# Fitting a nanobody to a bacterial DUF2200 protein

The surface this nanobody covers on its target, a bacterial DUF2200 family protein, is formed by several helical stretches and an adjoining loop. Arginines and lysines lie there alongside aspartates and hydrophobic side chains.

Target sequence: MDRNGRIYDTAFADVYPLYVAKAERKGHTRAEVDTVITWLTGYDDARLADHLAARTSFRDFFAAAELNPRASLVTGVICGVRIEELDDELMQQIRRLDKLVDEVARGRAMSKVLREG

Starting nanobody sequence: EVQLVESGGGLVQPGGSLRLSCAASGFTFSEYYMSWVRQAPGKGLEWIGRIDYDGDTVYNPSLKSLVTISRDNSKNTLYLQMNSLRAEDTATYYCATSDFYYRAEDAEYWGQGTTVTVSS

Computed backbone of the complex, before any changes:
């Protein structure tokens, strides 16, 4: 399994605390992280909690999601990767989430993070 | 061609300090998270820490008090400051690219390493 494929089989619950920790080190909140996750995936808080408790893989987590119609507006570079140039749809969605969490951590206004026009 | 070149290793006495450098080329350094990793003789890889592109750091808890990672994006250089060195800190030290949530074994690019020996 290549490096990228390893994330697909990783439990979302193993990474979620890292997203929260990134935001909290910069003075932002778990609630803000949950907001971008639920915005992107279409999950409500209860469904997100179910996935965390079940230790759902990234692959299954995104497979069950109803992605926000504005998800494609989440573009740019994260961790050296330009999101809009990715060929693999699953990696693209994972990187969109990474980008959203990064924007929360940087203190970008939530209306801009959620691509509200 | 991507290159990561570590320097600054050598012999140091116990209790001493050492600063390692990693010169990066062939990629947009300022867009990457970077890590330091070490390998003591006969041991596995030990992750030291990670730094994001704007300087935010996460450390191995067992090493947090002994190390400081920094970067200078204008010079494409990653740094590792080590203090209060002990014999068990003898290792080859590598810089590597990193990801937001991955450990060093998932690094896309690695340096060749610089050796630090802590001995009286």
């Amino acid at each position: 399994m290549d490096r990228n494929g390893r994330i697909y089989d990783t439990a979302f619950a193993d990474v979620y605390p890292l997203y929260v920790a990134k935001a909290e080190r910069k003075g932002h909140t778990r609630a803000e992280v949950d907001t971008v996750i639920t915005w992107l995936t279409g999950y409500d808080d209860a469904r997100l909690a179910d996935h965390l408790a079940a230790r759902t893989s990234f692959r299954d987590f995104f497979a069950a999601a109803e992605l926000n119609p504005r998800a494609s507006l989440v573009t740019g570079v994260i961790c050296g990767v330009r999101i809009e140039e990715l060929d693999d749809e699953l990696m693209q969605q994972i990187r969109r989430l990474d980008k959203l969490v990064d924007e929360v951590a940087r203190g970008r206004a939530m209306s801009k993070v959620l691509r509200e026009g | 061609e991507v290159q990561l070149v570590e320097s600054g290793g050598g012999l140091v006495q116990p209790g001493g300090s050492l600063r390692l450098s990693c010169a990066a080329s062939g990629f947009t350094f300022s867009e990457y998270y970077m890590s330091w990793v070490r390998q003591a003789p006969g041991k596995g890889l030990e992750w030291i820490g990670r730094i994001d592109y704007d300087g935010d750091t996460v450390y191995n808890p067992s090493l947090k008090s002994l190390v400081t990672i920094s970067r200078d994006n204008s010079k494409n250089t990653l740094y590792l400051q080590m203090n209060s060195l002990r014999a068990e800190d003898t290792a080859t030290y590598y810089c590597a690219t990193s990801d937001f949530y991955y450990r060093a074994e998932d690094a896309e690019y690695w340096g060749q390493g610089t050796t630090v020996t802590v001995s009286s």

All structures and outcomes here come from computed comparisons, not measurements. Residues are numbered sequentially along each chain, without an antibody scheme. Each variant is built on and compared with the current lead, initially the starting nanobody.

## 1. Y32N/A107E/E108D

Q: Binder Tyr32 rests against target Gly80, while binder Ala107 grazes target Arg3 and binder Glu108 forms a salt bridge with it. Is Y32N/A107E/E108D predicted to bind better than the current lead?

A: No, it is a poorer binder in the prediction. It has no reliable pose, so contacts cannot show which mutation is responsible.

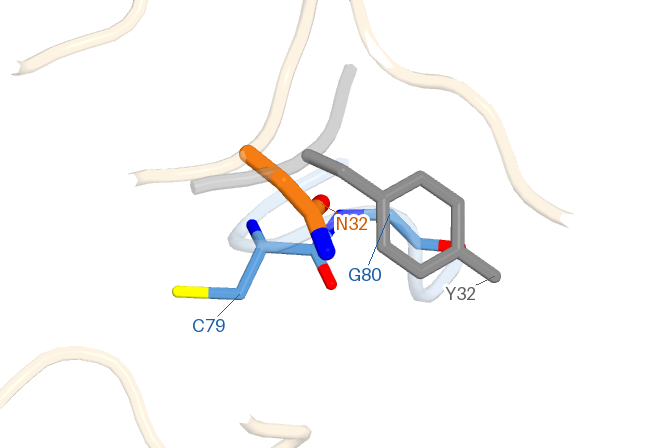
Y32N beside target Cys79 and Gly80, with the old side chain gray, the new one orange and target residues blue. Dashes in these pictures mark polar contacts in a single prediction; some don't hold up in repeat predictions, and the text doesn't count them.

## 2. Y102I

Q: In CDR3, binder Tyr102 lies against target Ile7 and hydrogen-bonds to its backbone. Is Y102I predicted to be beneficial, detrimental or neutral?

A: Neutral, so the lead stays. Isoleucine makes no lasting contact, suggesting that the tyrosine's interactions are dispensable.

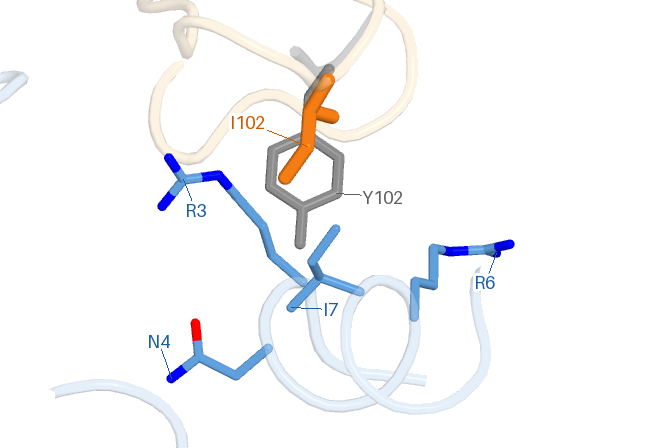
Y102I with target Arg3, Asn4, Arg6 and Ile7.

## 3. E31I/A107L

Q: Binder Glu31, in CDR1, touches target Val77 and shares a backbone hydrogen bond with target Gly80. Binder Ala107 brushes target Arg3. With E31I/A107L, would predicted binding suffer?

A: Yes, it would. The variant cannot be placed with confidence, which leaves the cause open.

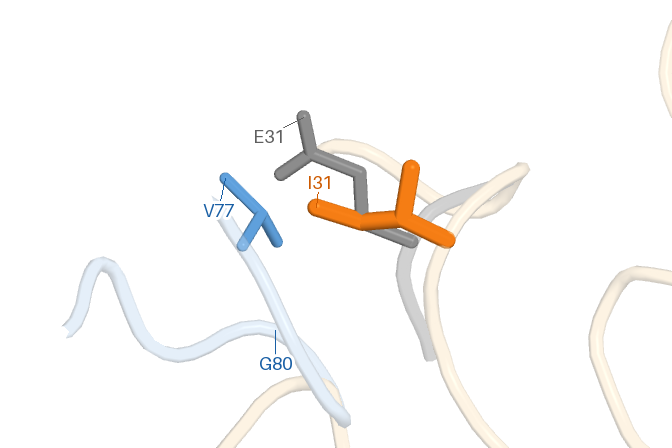
E31I, overlaid on the earlier design's pose, near target Val77 and Gly80.

## 4. Y32D/Y33F/T57P

Q: Binder Tyr32 and Tyr33 cover target Gly80 and Cys79, and Tyr33 also hydrogen-bonds to target Lys22. Binder Thr57 skims target Arg25. Is Y32D/Y33F/T57P expected to outdo the current lead?

A: No, it is expected to bind more poorly, and no dependable pose emerges. Losing either the ring at position 32 or the hydroxyl at 33 could matter, as could proline's constraint on the backbone.

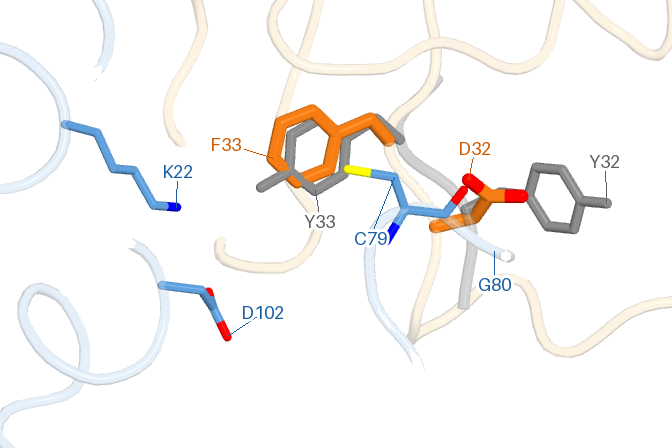
Y33F and Y32D with target Lys22, Cys79, Gly80 and Asp102.

## 5. D52E

Q: In CDR2, binder Asp52 forms a salt bridge with target Lys22. Which label fits the prediction for D52E: beneficial, detrimental or neutral?

A: Beneficial, and this variant becomes the current lead. Binder Glu52 pairs with both Lys22 and Arg25 of the target, and binder Asp56 gains a bridge to target Lys26. The extra methylene probably lets the same charge reach two partners.

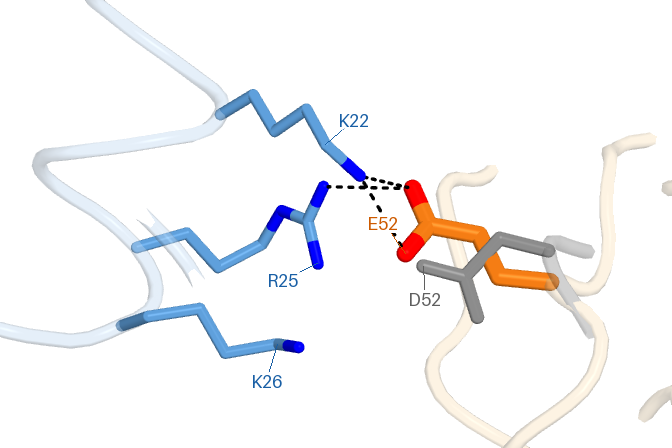
D52E with target Lys22, Arg25 and Lys26.

## 6. Y33F/E52S/D99R

Q: Binder Tyr33 contacts target Lys22 and Cys79, binder Glu52 bridges target Lys22 and Arg25, and binder Asp99 bridges target Arg3 and Arg95. Would Y33F/E52S/D99R hurt modelled binding?

A: Yes, severely. No pose is trustworthy, but removing two acids and placing an arginine among arginines plausibly spoils the charge match.

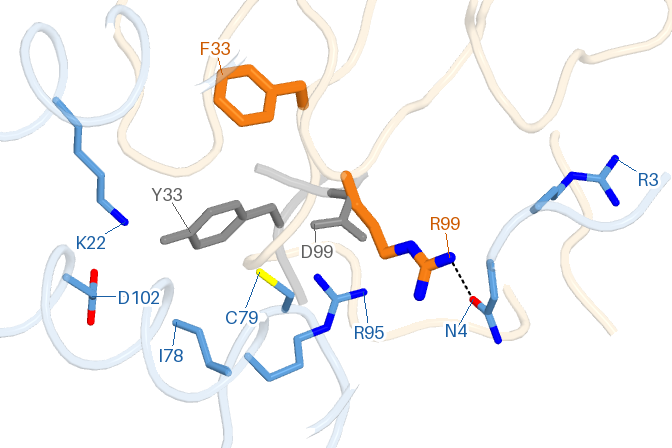
D99R and Y33F with target residues including Arg3, Lys22, Cys79 and Arg95.

## 7. D54R

Q: Binder Asp54, in CDR2, is salt-bridged to target Lys26. Is the D54R version predicted to be the better binder?

A: No, it is predicted to be poorer. The arginine sits near target Arg106, and binder Asp56 loses its bridge to target Arg25. Repulsion and lost pairings likely outweigh the contacts gained in CDR3.

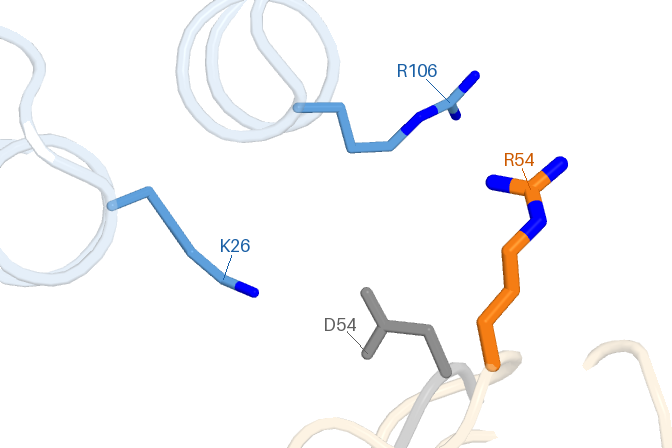
D54R with target Lys26 and Arg106.

## 8. F100G

Q: Binder Phe100, in CDR3, nestles against the target's helical Leu18, Tyr19 and Lys22. Is the computed effect of F100G beneficial, detrimental or neutral?

A: Detrimental. Glycine keeps no stable contact, probably leaving bare the nonpolar surface that the ring covers.

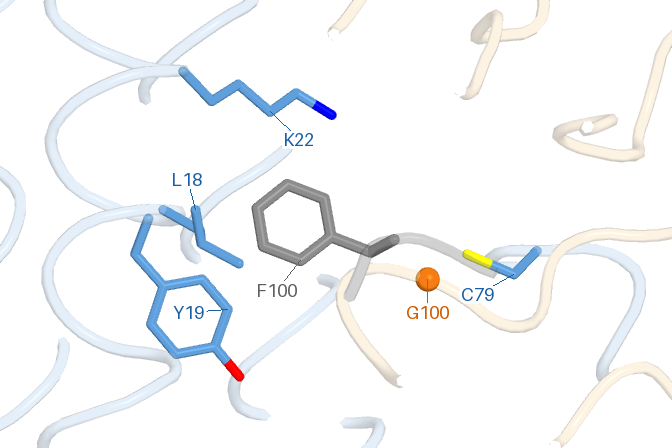
F100G with target Leu18, Tyr19, Lys22 and Cys79.

## 9. E52Q

Q: Binder Glu52 pairs with target Lys22 and Arg25. If E52Q were made, would predicted binding suffer?

A: Yes. Glutamine only grazes target Lys22, and binder Asp56 loses its bridge to target Lys26. Since glutamine matches glutamate in length, reach seems to help only when it delivers a negative charge.

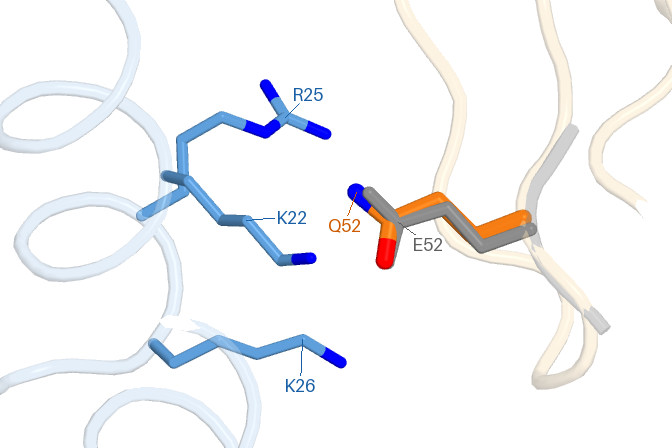
E52Q with target Lys22, Arg25 and Lys26.

## 10. F100W

Q: Binder Phe100 covers target Leu18, Tyr19 and Lys22. Is F100W expected to bind better than the current lead?

A: No, they are computed to be on par, and the lead stays. Tryptophan touches target Val15, Leu18, Tyr19 and Cys79 and hydrogen-bonds to target Asp98. These gains may be offset, as contact with target Lys22 goes, along with binder Asp106's backbone hydrogen bond to target Arg3.

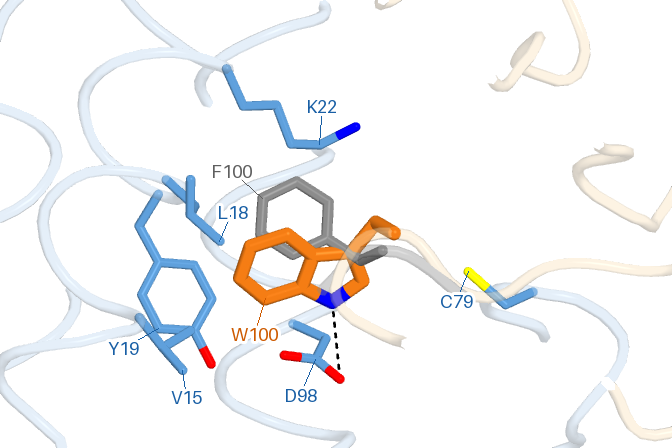
F100W with target Val15, Leu18, Tyr19, Lys22, Cys79 and Asp98.

## 11. T57A

Q: Binder Thr57, in CDR2, just reaches target Arg25. How would you label T57A's predicted effect: beneficial, detrimental or neutral?

A: Neutral, and it is not kept. Alanine has no persistent contact, so the position appears peripheral. Binder Tyr101 and Asp106 lose hydrogen bonds without evident cost.

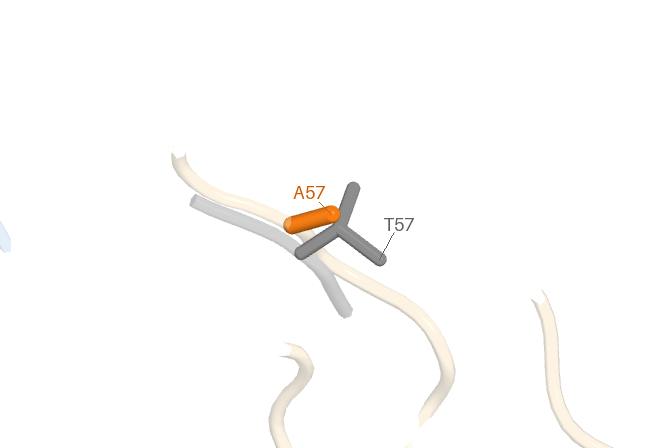
T57A, with no target residue near enough to draw.

## 12. F100Y

Q: F100Y adds a hydroxyl to the binder ring lying on target Leu18, Tyr19 and Lys22. Would modelled binding suffer?

A: No, it would hold steady, leaving the lead unchanged. Tyrosine meets target Tyr19, Lys22 and Asp98. In this background, any of the three aromatic side chains apparently supplies the packing that glycine cannot.

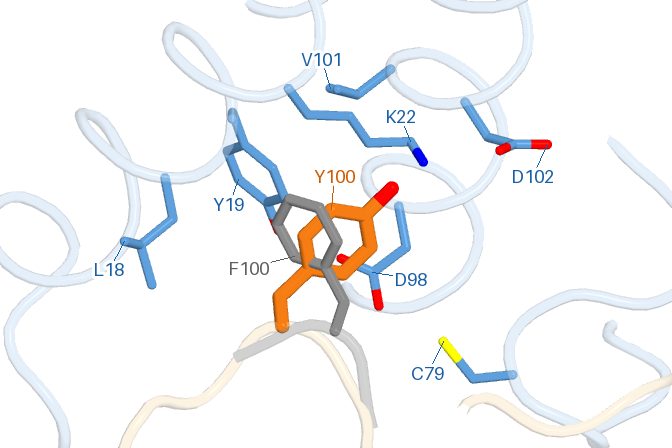
F100Y with target residues including Leu18, Tyr19, Lys22 and Asp98.

## 13. Y53D/F100W/Y102F

Q: In the current lead, binder Tyr53 lightly touches target Asp102 and Arg106. Binder Phe100 covers target Leu18, Tyr19 and Lys22, and binder Tyr102 leans on target Ile7. Is Y53D/F100W/Y102F predicted to bind better?

A: Yes, and all three mutations carry forward. Binder Asp53 forms a salt bridge with target Arg106, while binder Trp100 touches target Tyr19 and hydrogen-bonds to target Asp98. Binder Phe102 has no consistent contact, and binder Asp56 loses its bridge to target Lys26. Because F100W alone is neutral, the new salt bridge is a plausible explanation, though no variant isolates it.

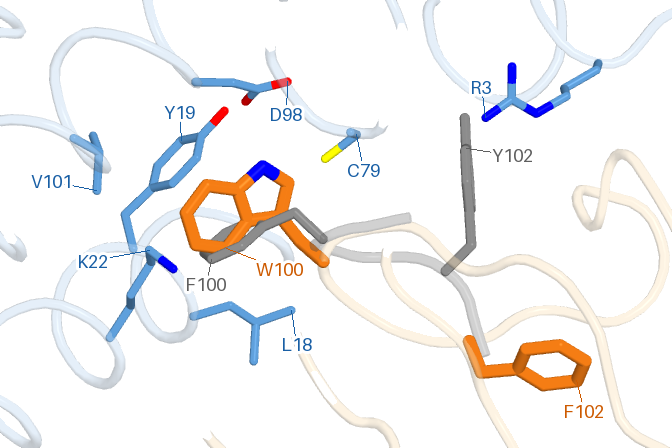
F100W and Y102F with target residues including Arg3, Tyr19 and Asp98.

## 14. E105R

Q: Binder Glu105, in CDR3, lies against target Arg6. Is E105R computed to be beneficial, detrimental or neutral?

A: Neutral, so it is not adopted. The new arginine does not settle on the target, which may spare it repulsion. Neighbours may also compensate, as binder Phe102 now touches target Arg6.

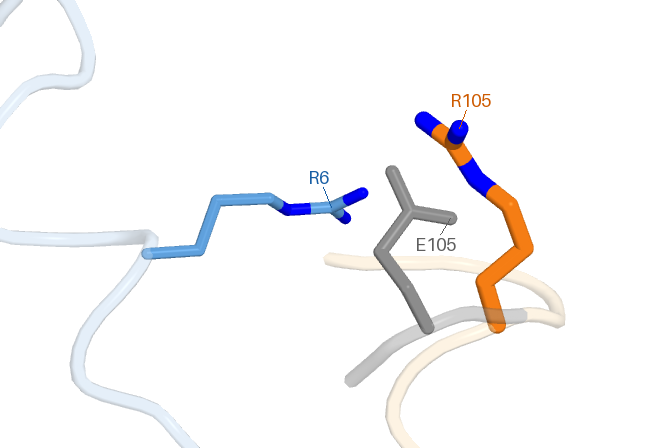
E105R with target Arg6.

## 15. D99K

Q: Binder Asp99, in CDR3, bridges target Arg3 and Arg95 but sits near the like charge of target Asp98. Would D99K weaken predicted binding?

A: Yes. Lysine hydrogen-bonds to target Asn4 and makes a backbone hydrogen bond with target Arg95, but both salt bridges vanish, and binder Trp100 shifts off target Tyr19. The two arginines seem to matter more here than the nearby acid.

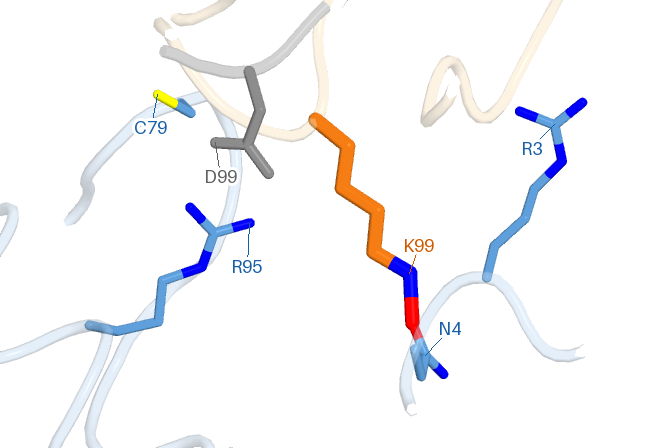
D99K with target Arg3, Asn4, Cys79 and Arg95.

## 16. E31W/E52Y/W100Y

Q: Binder Glu31 contacts target Val77 and Gly80, binder Glu52 bridges target Lys22 and Arg25, and binder Trp100 meets target Tyr19 and Asp98. Is E31W/E52Y/W100Y expected to beat the current lead?

A: No, it is modelled as a poorer binder. Binder Trp31 keeps the backbone bond to target Gly80, and binder Tyr100 retains aromatic packing. Binder Tyr52 touches target Lys22 and hydrogen-bonds to target Arg25, without salt bridges. That loss is a likely cause, echoing E52Q, though the other mutations may contribute.

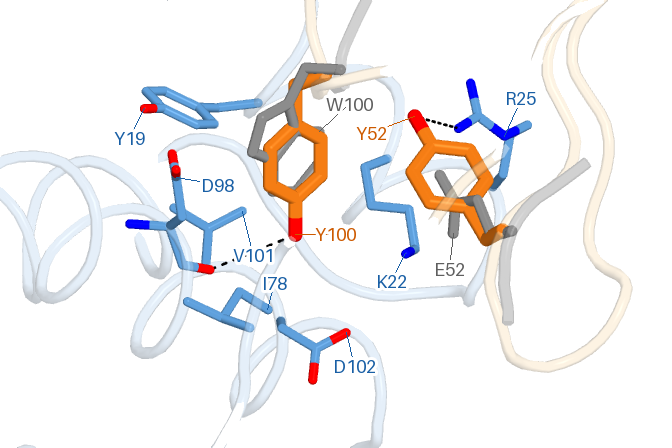
W100Y and E52Y with target residues including Tyr19, Lys22, Arg25 and Asp98.

## 17. W100F/E105D

Q: Binder Trp100 touches target Tyr19 and hydrogen-bonds to target Asp98, while binder Glu105 rests on target Arg6. Is W100F/E105D predicted to be beneficial, detrimental or neutral?

A: Beneficial, making this the current lead. Binder Phe100 spans target Val15, Leu18, Tyr19 and Lys22, binder Asp105 forms a salt bridge with target Arg6, and binder Tyr101 gains a hydrogen bond to target Asp98. The shorter acid may position its charge better, but neither mutation is tested alone in this background.

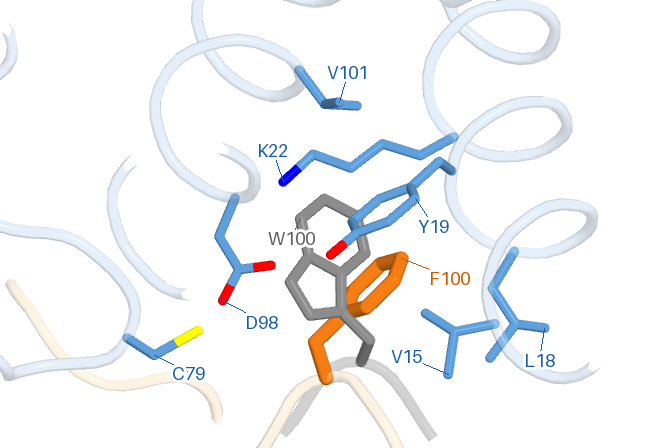
W100F with target residues including Val15, Leu18, Tyr19 and Lys22.

## 18. E31D/D56Y

Q: Binder Glu31 meets target Val77 and Gly80, while binder Asp56 bridges target Arg25 and lies against target Lys26. Would predicted binding suffer with E31D/D56Y?

A: Yes, greatly. Binder Asp31 preserves the loop contacts, whereas binder Tyr56 trades the salt bridge for a hydrogen bond and packing with target Arg25. The lost charge is the likelier cause, although it is not isolated.

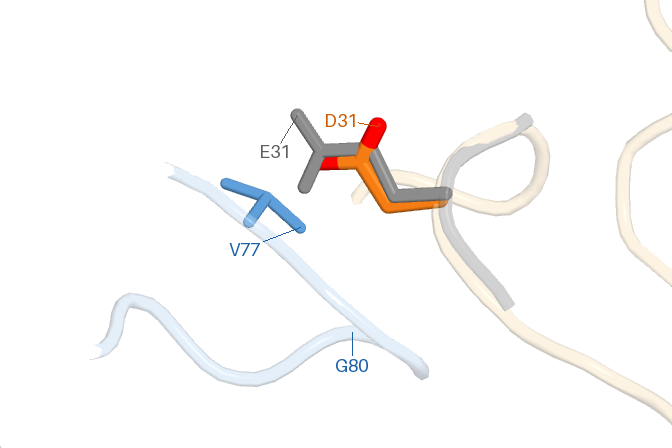
E31D with target Val77 and Gly80.

## 19. Y33D/D56L

Q: Binder Tyr33 hydrogen-bonds to target Lys22 and covers target Cys79, and binder Asp56 engages target Arg25 and Lys26. Is Y33D/D56L predicted to be the better binder?

A: No, it is predicted to be far poorer, with no credible pose. Losing the ring, the acid or both could be responsible.

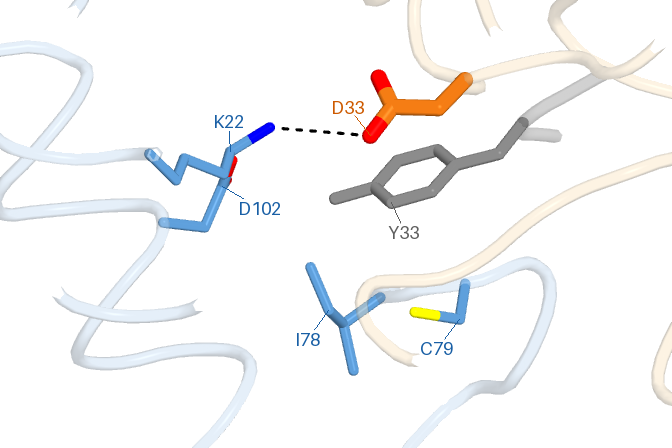
Y33D with target Lys22, Ile78, Cys79 and Asp102.

## What this target wants from a binder

The best design overall is variant 17, which differs from the start by D52E/Y53D/Y102F/E105D. It is predicted to bind far better than the start, with a confidently modelled interface.

Its sequence: EVQLVESGGGLVQPGGSLRLSCAASGFTFSEYYMSWVRQAPGKGLEWIGRIEDDGDTVYNPSLKSLVTISRDNSKNTLYLQMNSLRAEDTATYYCATSDFYFRADDAEYWGQGTTVTVSS

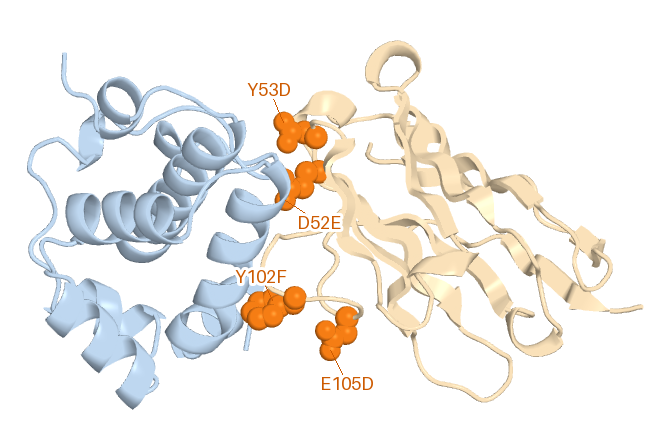
The final complex, with the target pale blue, the binder pale orange and side chains that differ from the start as orange spheres.

The predictions favor acids facing the target's basic residues. In CDR2, binder Glu52 has the length and charge to pair with target Lys22 and Arg25, while binder Asp53, Asp54 and Asp56 meet target Arg106, Lys26 and Arg25, respectively. In CDR3, binder Asp99 bridges target Arg3 and Arg95, and binder Asp105 pairs with target Arg6. Single mutations support the acids at 52, 54 and 99, whereas support for the others comes from combinations.

They also favor an aromatic ring at binder position 100, against the target helix around Tyr19, and phenylalanine suffices. Binder Tyr101 packs nearby but is untested. Binder Glu31, Tyr32 and Tyr33 cover the target loop from Val77 to Gly80 and are prudent to keep, though their separate contributions are unknown. Binder positions 57 and 102 appear tolerant.

The changes to avoid, by these predictions, are neutralizing binder position 52, placing a positive charge at 54 or 99, stripping the ring from 100 and, less certainly, replacing the acid at 56.